The starting design was a 74-residue minibinder that laid two helices against a largely helical site on the methionine ABC transporter ATP-binding protein of Streptomyces curacoi. Structures and outcomes alike were computed, with each substitution judged from a predicted interface and nothing measured.

Target sequence, possibly one domain of the protein: MLRAHPLLLRELVERCETLRRRLASGGGAETRRQLEDVTYTLCVVTGTRQLDTALCGARQQLADAMTREQPLHR

Starting binder sequence: SPAFQRVLEFAGQQVSILRSILEKNPGISREEMEEIAETLIHVIEMPADRFGLSEEELEEIIEKFMEGFEKVLQ

This is the structural model for those sequences.
């Protein structure tokens, strides 16, 4: 089973969000290609077929990992 | 072939992801970086199937990915 390390998920989400912002601001073909590649990577590691579903899944997995890695109050 | 070149470029982007993770997280262990690299190898193997690359073409792409990963770790 393909299971993404939390730091990989964080990097992929950050790249997707940055590239989506650049594309919306007039990014060219290179920005679109980079977004396609990162989108594909994120979909594969989250087991989904669409960017929005992959982002939801990655954000959920990151939130779960952060809860385990950050001890709440003592 | 154009398919080979496209998958080779995709693999190069995965190396860039590894580099960025190490740069942002200098406390990451070698074992964690190796775990992430293994995940990204599986990600690379999927488009090779979709584009119909030969076993020899895929082996060459994985070799180049591993060379890039080793440079990141140096």
């Amino acid at each position: 089973m393909l299971r993404a390390h939390p730091l990989l998920l964080r990097e992929l989400v950050e790249r997707c969000e940055t590239l989506r912002r650049r594309l919306a601001s007039g990014g060219g073909a290179e920005t679109r290609r980079q977004l396609e590649d990162v989108t594909y990577t994120l979909c594969v590691v989250t087991g989904t077929r669409q960017l929005d579903t992959a982002l939801c899944g990655a954000r959920q997995q990151l939130a779960d990992a952060m809860t385990r890695e950050q001890p709440l109050h003592r | 072939s154009p398919a080979f070149q496209r998958v080779l470029e995709f693999a190069g982007q995965q190396v860039s992801i590894l580099r960025s993770i190490l740069e942002k997280n200098p406390g990451i262990s070698r074992e964690e970086m190796e775990e992430i690299a293994e995940t990204l190898i599986h990600v690379i193997e999927m488009p090779a199937d979709r584009f119909g690359l030969s076993e020899e073409e895929l082996e060459e792409i994985i070799e180049k990915f591993m060379e890039g990963f080793e440079k990141v770790l140096q």

Along binder helix 1, Arg6 formed a salt bridge with target Asp37, Phe10 rested on target Asp37 and Tyr40, and Gln14 hydrogen-bonded to target Thr41. Farther on, Ser16, Ile17, Ser20 and Lys24 met a charged patch made of target Glu11, Glu14 and Arg15. The connecting loop covered target Leu7, and helix 2 ran back across target His5, Leu8, Leu2, Thr41, Val44 and Tyr40. This design was the first reference, meaning the best design so far, on which each mutant was built. Residues below belong to the binder unless marked as the target's.

The first mutant had arginine in place of Gln13, a helix 1 residue that only grazed target Arg15, Gln34, Asp37 and Val38. The substitution seemed to help predicted binding, and the mutant became the reference. Arg13 formed salt bridges with target Glu30 and Asp37 and lay against target Gln34 and Asp37. Its length and positive charge probably let it engage acidic groups that glutamine had left unused.

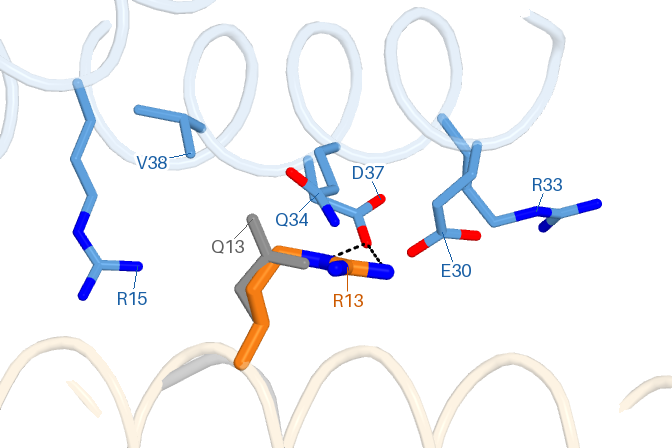
Arginine in place of Gln13 near target Glu30, Gln34 and Asp37, with the old side chain gray, the new one orange and target residues blue. The close-ups each come from a single predicted structure, whose polar contacts are dashed; a bond that most other predictions lack is treated as absent in the text.

Asparagine in place of Gln14 shortened the side chain that hydrogen-bonded to target Thr41. Per the model, binding moved neither up nor down to speak of, and Gln14 stayed. Asn14 only brushed target Thr41, while Ser20 switched its hydrogen bond from target Glu11 to target Arg15. The bond to the threonine appeared dispensable on its own.

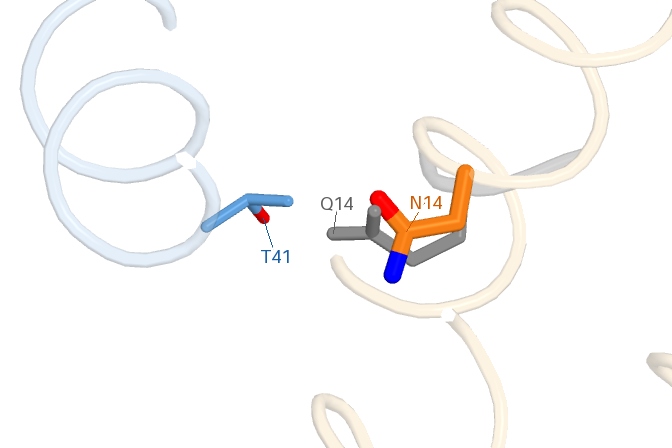
Asparagine in place of Gln14, beside target Thr41.

In helix 2, isoleucine went in place of Met46, which rested on target Val44. Were the binder to take this on, the expected result would be essentially no change in binding, so the reference stood. Ile46 covered the same valine, suggesting that either hydrophobic shape could serve.

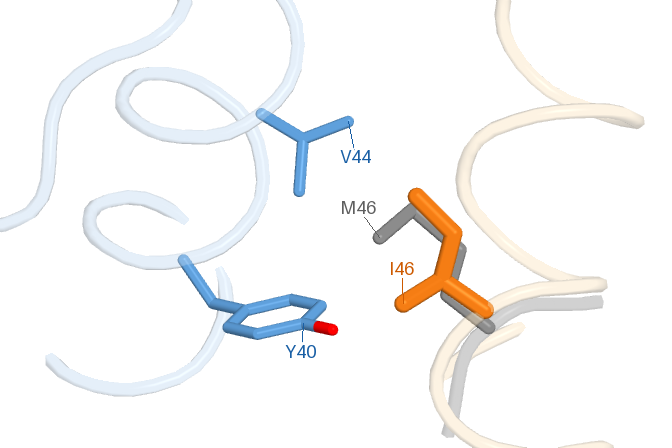
Isoleucine in place of Met46, with target Tyr40 and Val44.

Next came glutamine in place of Pro47, which sat within helix 2 against target Tyr40. Versus the reference, this mutant was predicted to bind better, and Gln47 was carried forward alongside Arg13. Glutamine kept the tyrosine contact, and Arg50 now settled against the same target residue. Proline lacks the backbone hydrogen that a helix uses for bonding, so removing it may have let this stretch sit more regularly on the target.

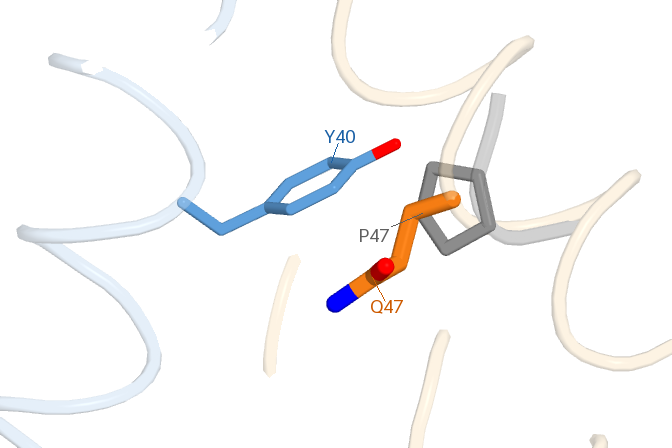
Glutamine in place of Pro47, beside target Tyr40.

Glutamate in place of Gln47 put a negative charge on that contact with target Tyr40. The substitution seemed to hurt predicted binding and was dropped. Glu47 still leaned on the tyrosine but lay close to target Asp37. Since glutamate and glutamine have nearly the same shape, repulsion between the two acids was the likely cause.

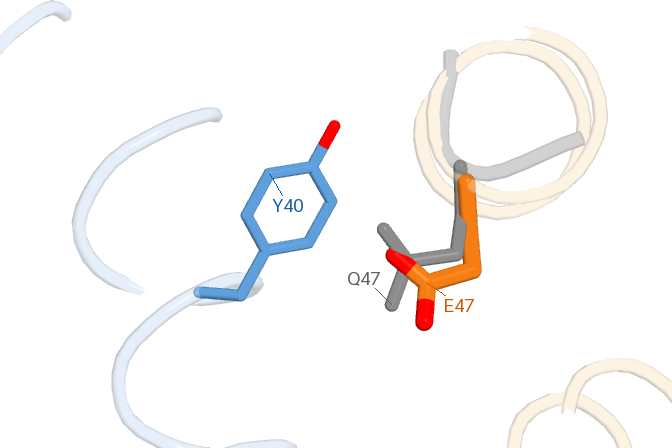
Glutamate in place of Gln47, beside target Tyr40.

Lysine in place of Arg50 kept the positive charge of a helix 2 residue that lay against target Tyr40. Modelled binding stayed about level with the reference, which kept Arg50. Lys50 hardly reached the tyrosine, so the arginine's contact was probably not the main benefit of replacing Pro47.

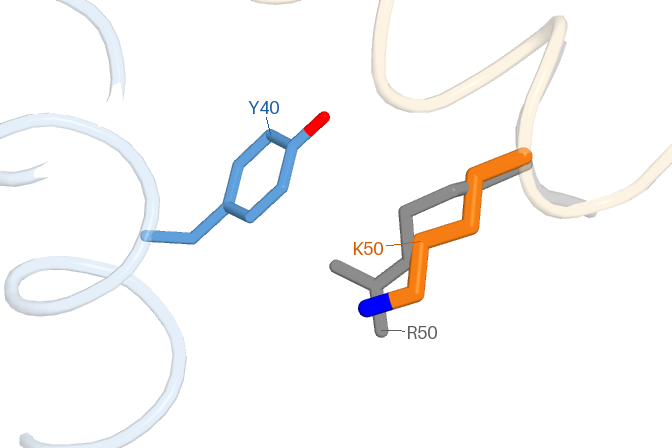
Lysine in place of Arg50, beside target Tyr40.

Another mutant carried tyrosine in place of Gln47, the helix 2 neighbor of target Tyr40. Adopting it would, by the prediction, leave binding much as it was, and Gln47 remained. Tyr47 kept the packing and added a hydrogen bond with target Tyr40 involving the backbone. That two such different side chains fared alike suggested that the position mainly needed to be free of proline and negative charge.

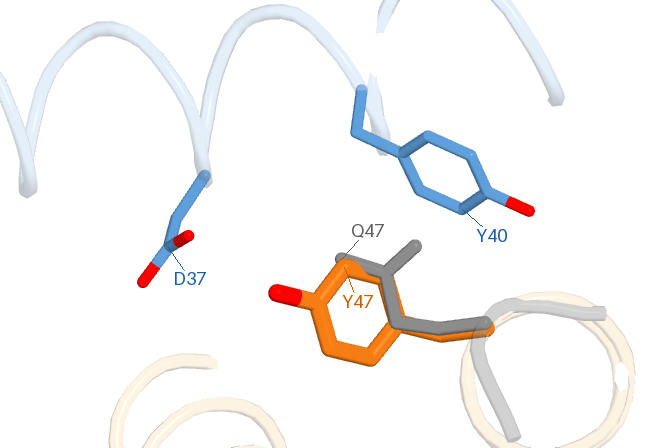
Tyrosine in place of Gln47, with target Asp37 and Tyr40.

Tyrosine was also tried in place of Val43, a helix 2 residue lying against target Tyr40, Thr41 and Val44. Compared with the reference, the mutant was predicted to bind far worse, and it was discarded. Tyr43 touched target Leu8, Thr41 and Val45 instead. Arg50 gained a salt bridge with target Asp37, but Phe10 left target Tyr40, Arg13 stopped packing against target Asp37, and Gln14 lost its bond to target Thr41. The ring was probably too large for the site and disturbed the seating of helix 1.

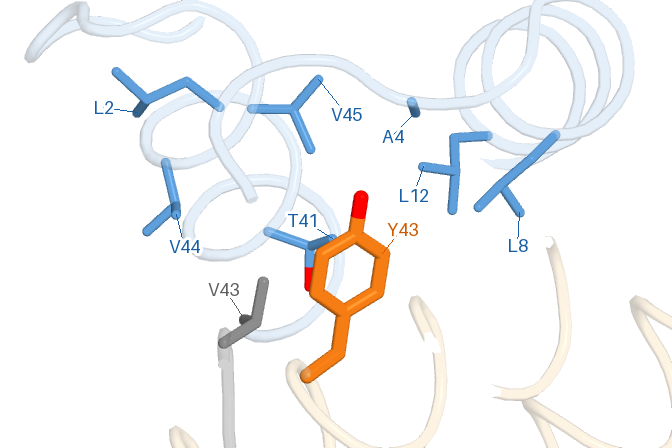
Tyrosine in place of Val43, among target Leu8, Thr41, Val44 and Val45.

Glutamate in place of Gln5 altered a helix 1 position that had no lasting contact with the target. The substitution seemed not to matter for predicted binding and was not kept. Glu5 found no partner either, and its charge was presumably too remote to be felt.

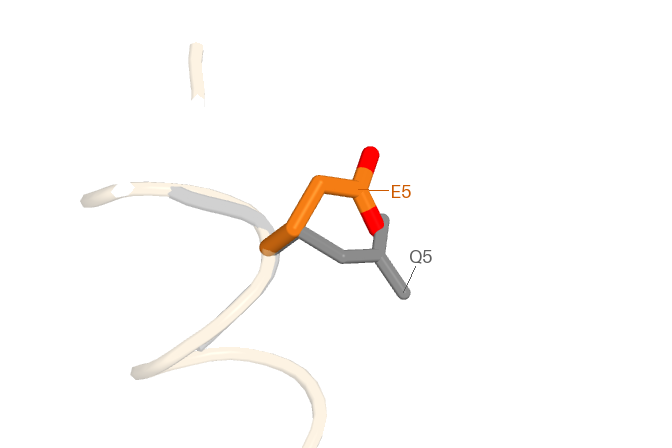
Glutamate in place of Gln5, with no target residue near enough to draw.

Tryptophan went in place of Ile17, which rested on target Arg15 from helix 1. Per the model, binding moved sharply downward from the reference, and Ile17 stayed. Trp17 spread over target Glu11, Leu12, Arg15 and Val38, yet Phe10, Arg13 and Gln14 lost the same contacts as in the Tyr43 mutant. The bulky indole seemed to gain local contact by propping the rest of the helix away from the target.

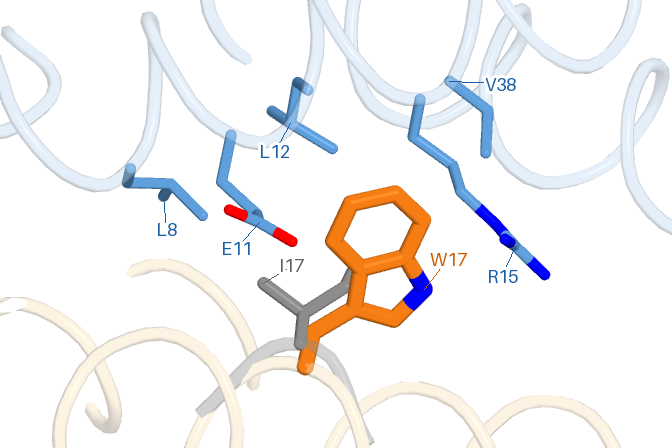
Tryptophan in place of Ile17, among target Glu11, Leu12, Arg15 and Val38.

Aspartate in place of Glu32 shortened a helix 2 acid that touched and hydrogen-bonded to target His5. Were the binder to carry it, no real change in binding would be expected, so Glu32 remained. Asp32 preserved both interactions, and the histidine was apparently within reach of either acid.

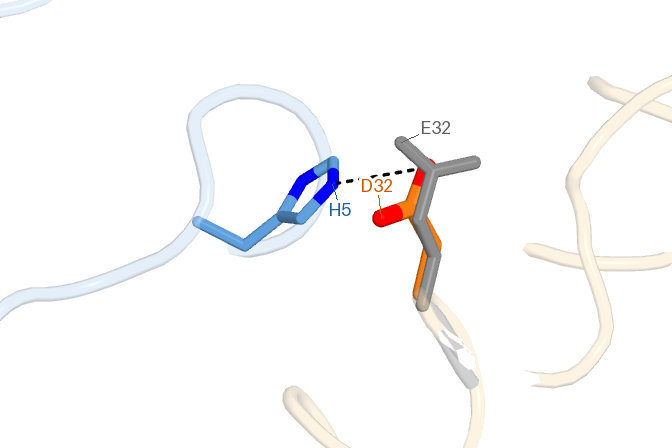
Aspartate in place of Glu32, beside target His5.

Glutamine in place of Arg13 restored the starting residue at the position that paired with target Glu30 and Asp37. Against the reference, this mutant was computed to bind worse, and Arg13 was retained. Gln13 merely skimmed target Arg15, Gln34 and Asp37. The salt bridges therefore seemed to matter with Gln47 present as well.

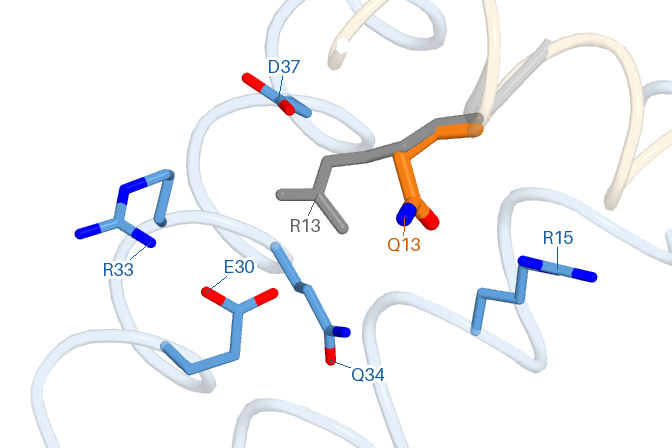
Glutamine in place of Arg13, near target Glu30, Gln34 and Asp37.

Phenylalanine was put in place of Ile36, a helix 2 residue in contact with target His5 and Leu8. In the prediction the substitution appeared to hurt binding, and it was set aside. Phe36 kept both partners and reached target Leu7, but its neighbors lost packing: Ile21 against target Leu7, Glu32 against target His5, and Leu40 against target Leu8. The ring probably crowded a cluster that isoleucine already filled.

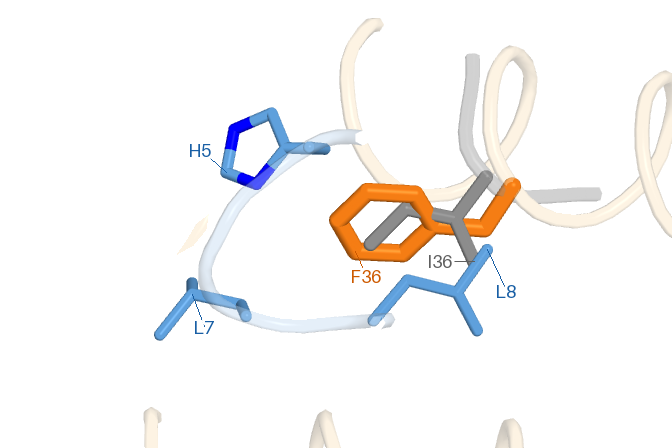
Phenylalanine in place of Ile36, with target His5, Leu7 and Leu8.

Leucine in place of Val43 added one carbon to the side chain that met target Tyr40, Thr41 and Val44. Modelled binding fell far below that of the reference, which kept valine. Leu43 held on to target Thr41 and Val44 but traded target Tyr40 for target Leu2, and Gln14 lost its hydrogen bond. Losing that bond had cost little in the Asn14 mutant, so a poor fit of the longer, differently branched side chain was the likelier explanation.

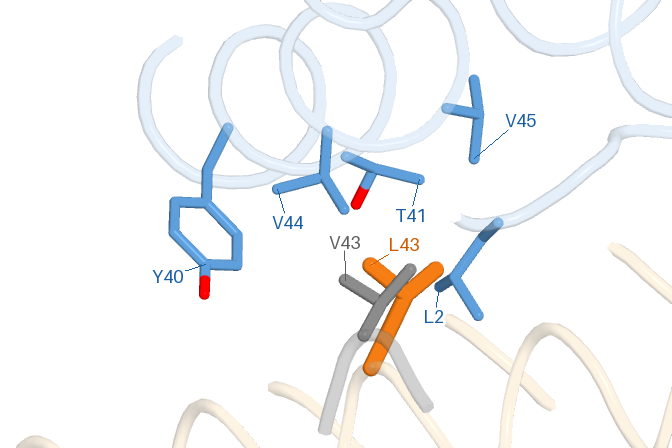
Leucine in place of Val43, among target Leu2, Tyr40, Thr41 and Val44.

Glutamate in place of Arg13 reversed the charge facing target Glu30 and Asp37. Taking it on would bring a predicted loss of binding, so the reference was unchanged. Glu13 made neither salt bridge and sat near the like charge of target Glu30. Together with the glutamine results, this pointed to a preference for positive charge here.

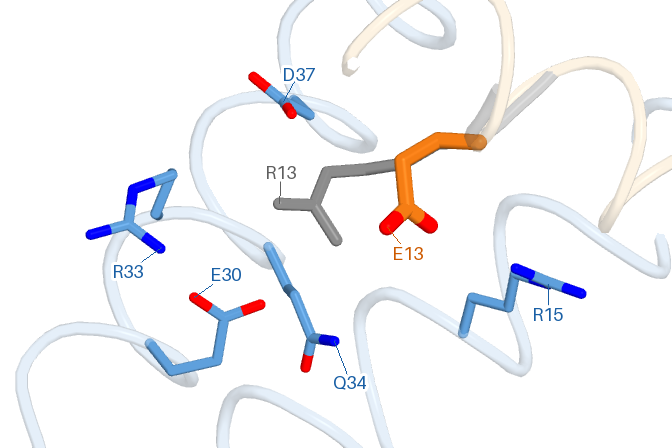
Glutamate in place of Arg13, near target Glu30, Arg33 and Asp37.

Aspartate in place of Val43 brought a small acid to the contact with target Tyr40, Thr41 and Val44. Versus the reference, predicted binding was far worse, and the mutant was rejected. Asp43 touched only target Val44. Bulk could hardly explain this result, which more likely reflected lost hydrophobic packing and the cost of shielding a charge from water. Like tyrosine and leucine, aspartate failed to keep valine's contact with target Tyr40.

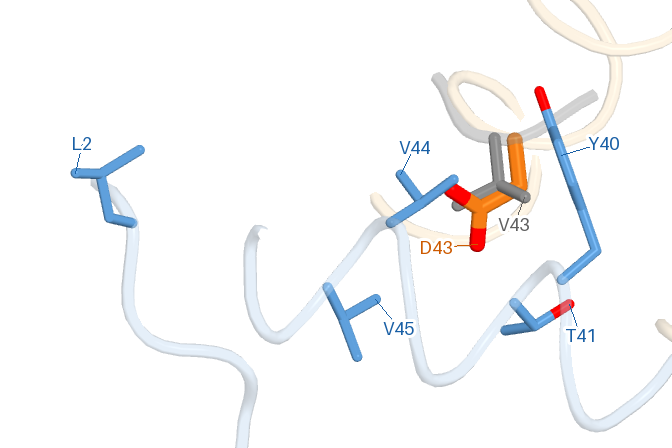
Aspartate in place of Val43, among target Tyr40, Thr41 and Val44.

Valine in place of Ile21 trimmed a helix 1 residue that lay on target Leu7, Leu8 and Glu11. The substitution seemed to make little difference to computed binding, and Ile21 stayed. Val21 retained only target Glu11, while Ser20 came to rest on that glutamate and moved its hydrogen bond to target Arg15. Other binder residues covering the two leucines may have made the loss tolerable.

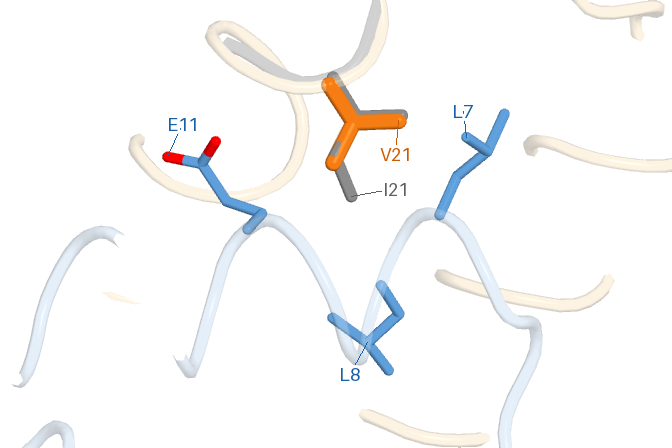
Valine in place of Ile21, with target Leu7, Leu8 and Glu11.

Glutamate in place of Arg50 reversed the charge of a side chain resting on target Tyr40. Per the model, binding shifted in neither direction appreciably, and the reference stood. Glu50 only grazed the tyrosine, and Gln47 gained a backbone-mediated hydrogen bond with it. Unlike Glu47, this acid showed no close approach to target Asp37, which probably explained why it was tolerated.

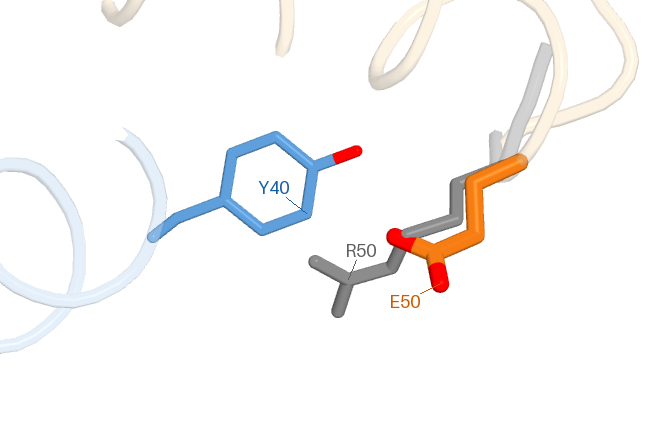
Glutamate in place of Arg50, beside target Tyr40.

Asparagine in place of Leu40 put a polar group where helix 2 had touched target Leu8. Were the binder to adopt it, binding would be expected to stay about the same, and Leu40 was kept. Asn40 scarcely met that leucine, Ile28 came off target Leu7, and Ser20 gained a hydrogen bond to target Arg15. The contacts did not clearly explain why the lost packing cost so little.

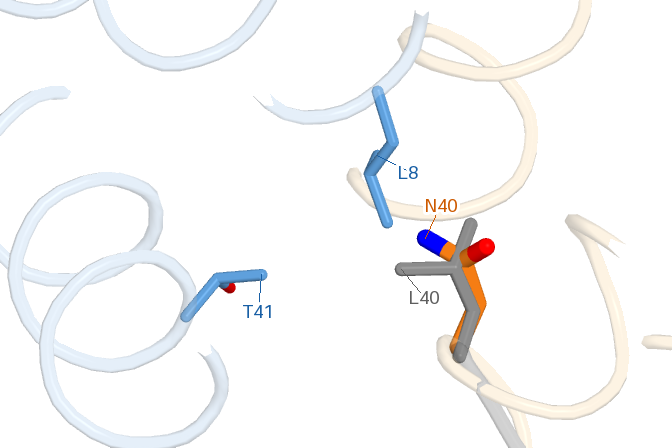
Asparagine in place of Leu40, with target Leu8 and Thr41.

The best design overall carried two substitutions, arginine in place of Gln13 and glutamine in place of Pro47. It was predicted to bind far better than the starting design, and its interface was modelled with confidence.

Final binder sequence: SPAFQRVLEFAGRQVSILRSILEKNPGISREEMEEIAETLIHVIEMQADRFGLSEEELEEIIEKFMEGFEKVLQ

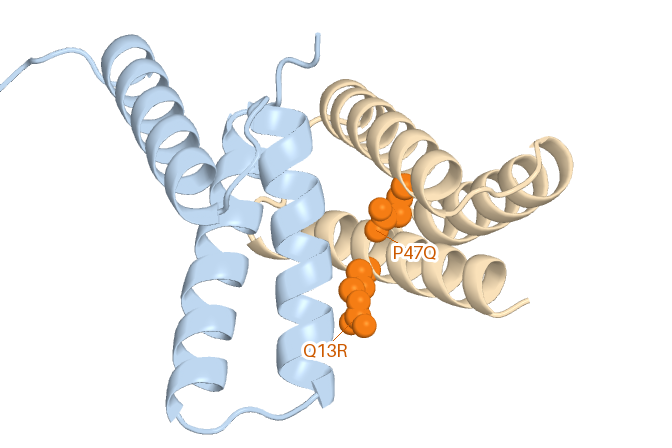
The whole final complex, with the target pale blue, the binder pale orange, and the substituted Arg13 and Gln47 side chains as orange spheres.

Taken together, the predictions favored a binder that offered positive charge to the target's acidic patch and kept its hydrophobic contacts compact. Position 13 did best with arginine, reaching target Glu30 and Asp37. Position 43 was especially demanding: valine suited the surface formed by target Tyr40, Thr41 and Val44, whereas a longer, an aromatic and an acidic side chain each caused a large predicted loss. Isoleucine was preferred over the aromatic residue tried at position 17, against target Arg15, and at position 36, against target His5 and Leu8. Position 47 favored an uncharged residue compatible with a helix, with glutamine and tyrosine serving about equally beside target Tyr40.

Positions 5, 14, 21, 32, 40, 46 and 50 tolerated the substitutions tried without benefiting from them. The predictions disfavored proline at 47, acids at 13, 43 or 47, and added bulk at 17, 36 or 43, where larger side chains found new partners while their neighbors lost theirs.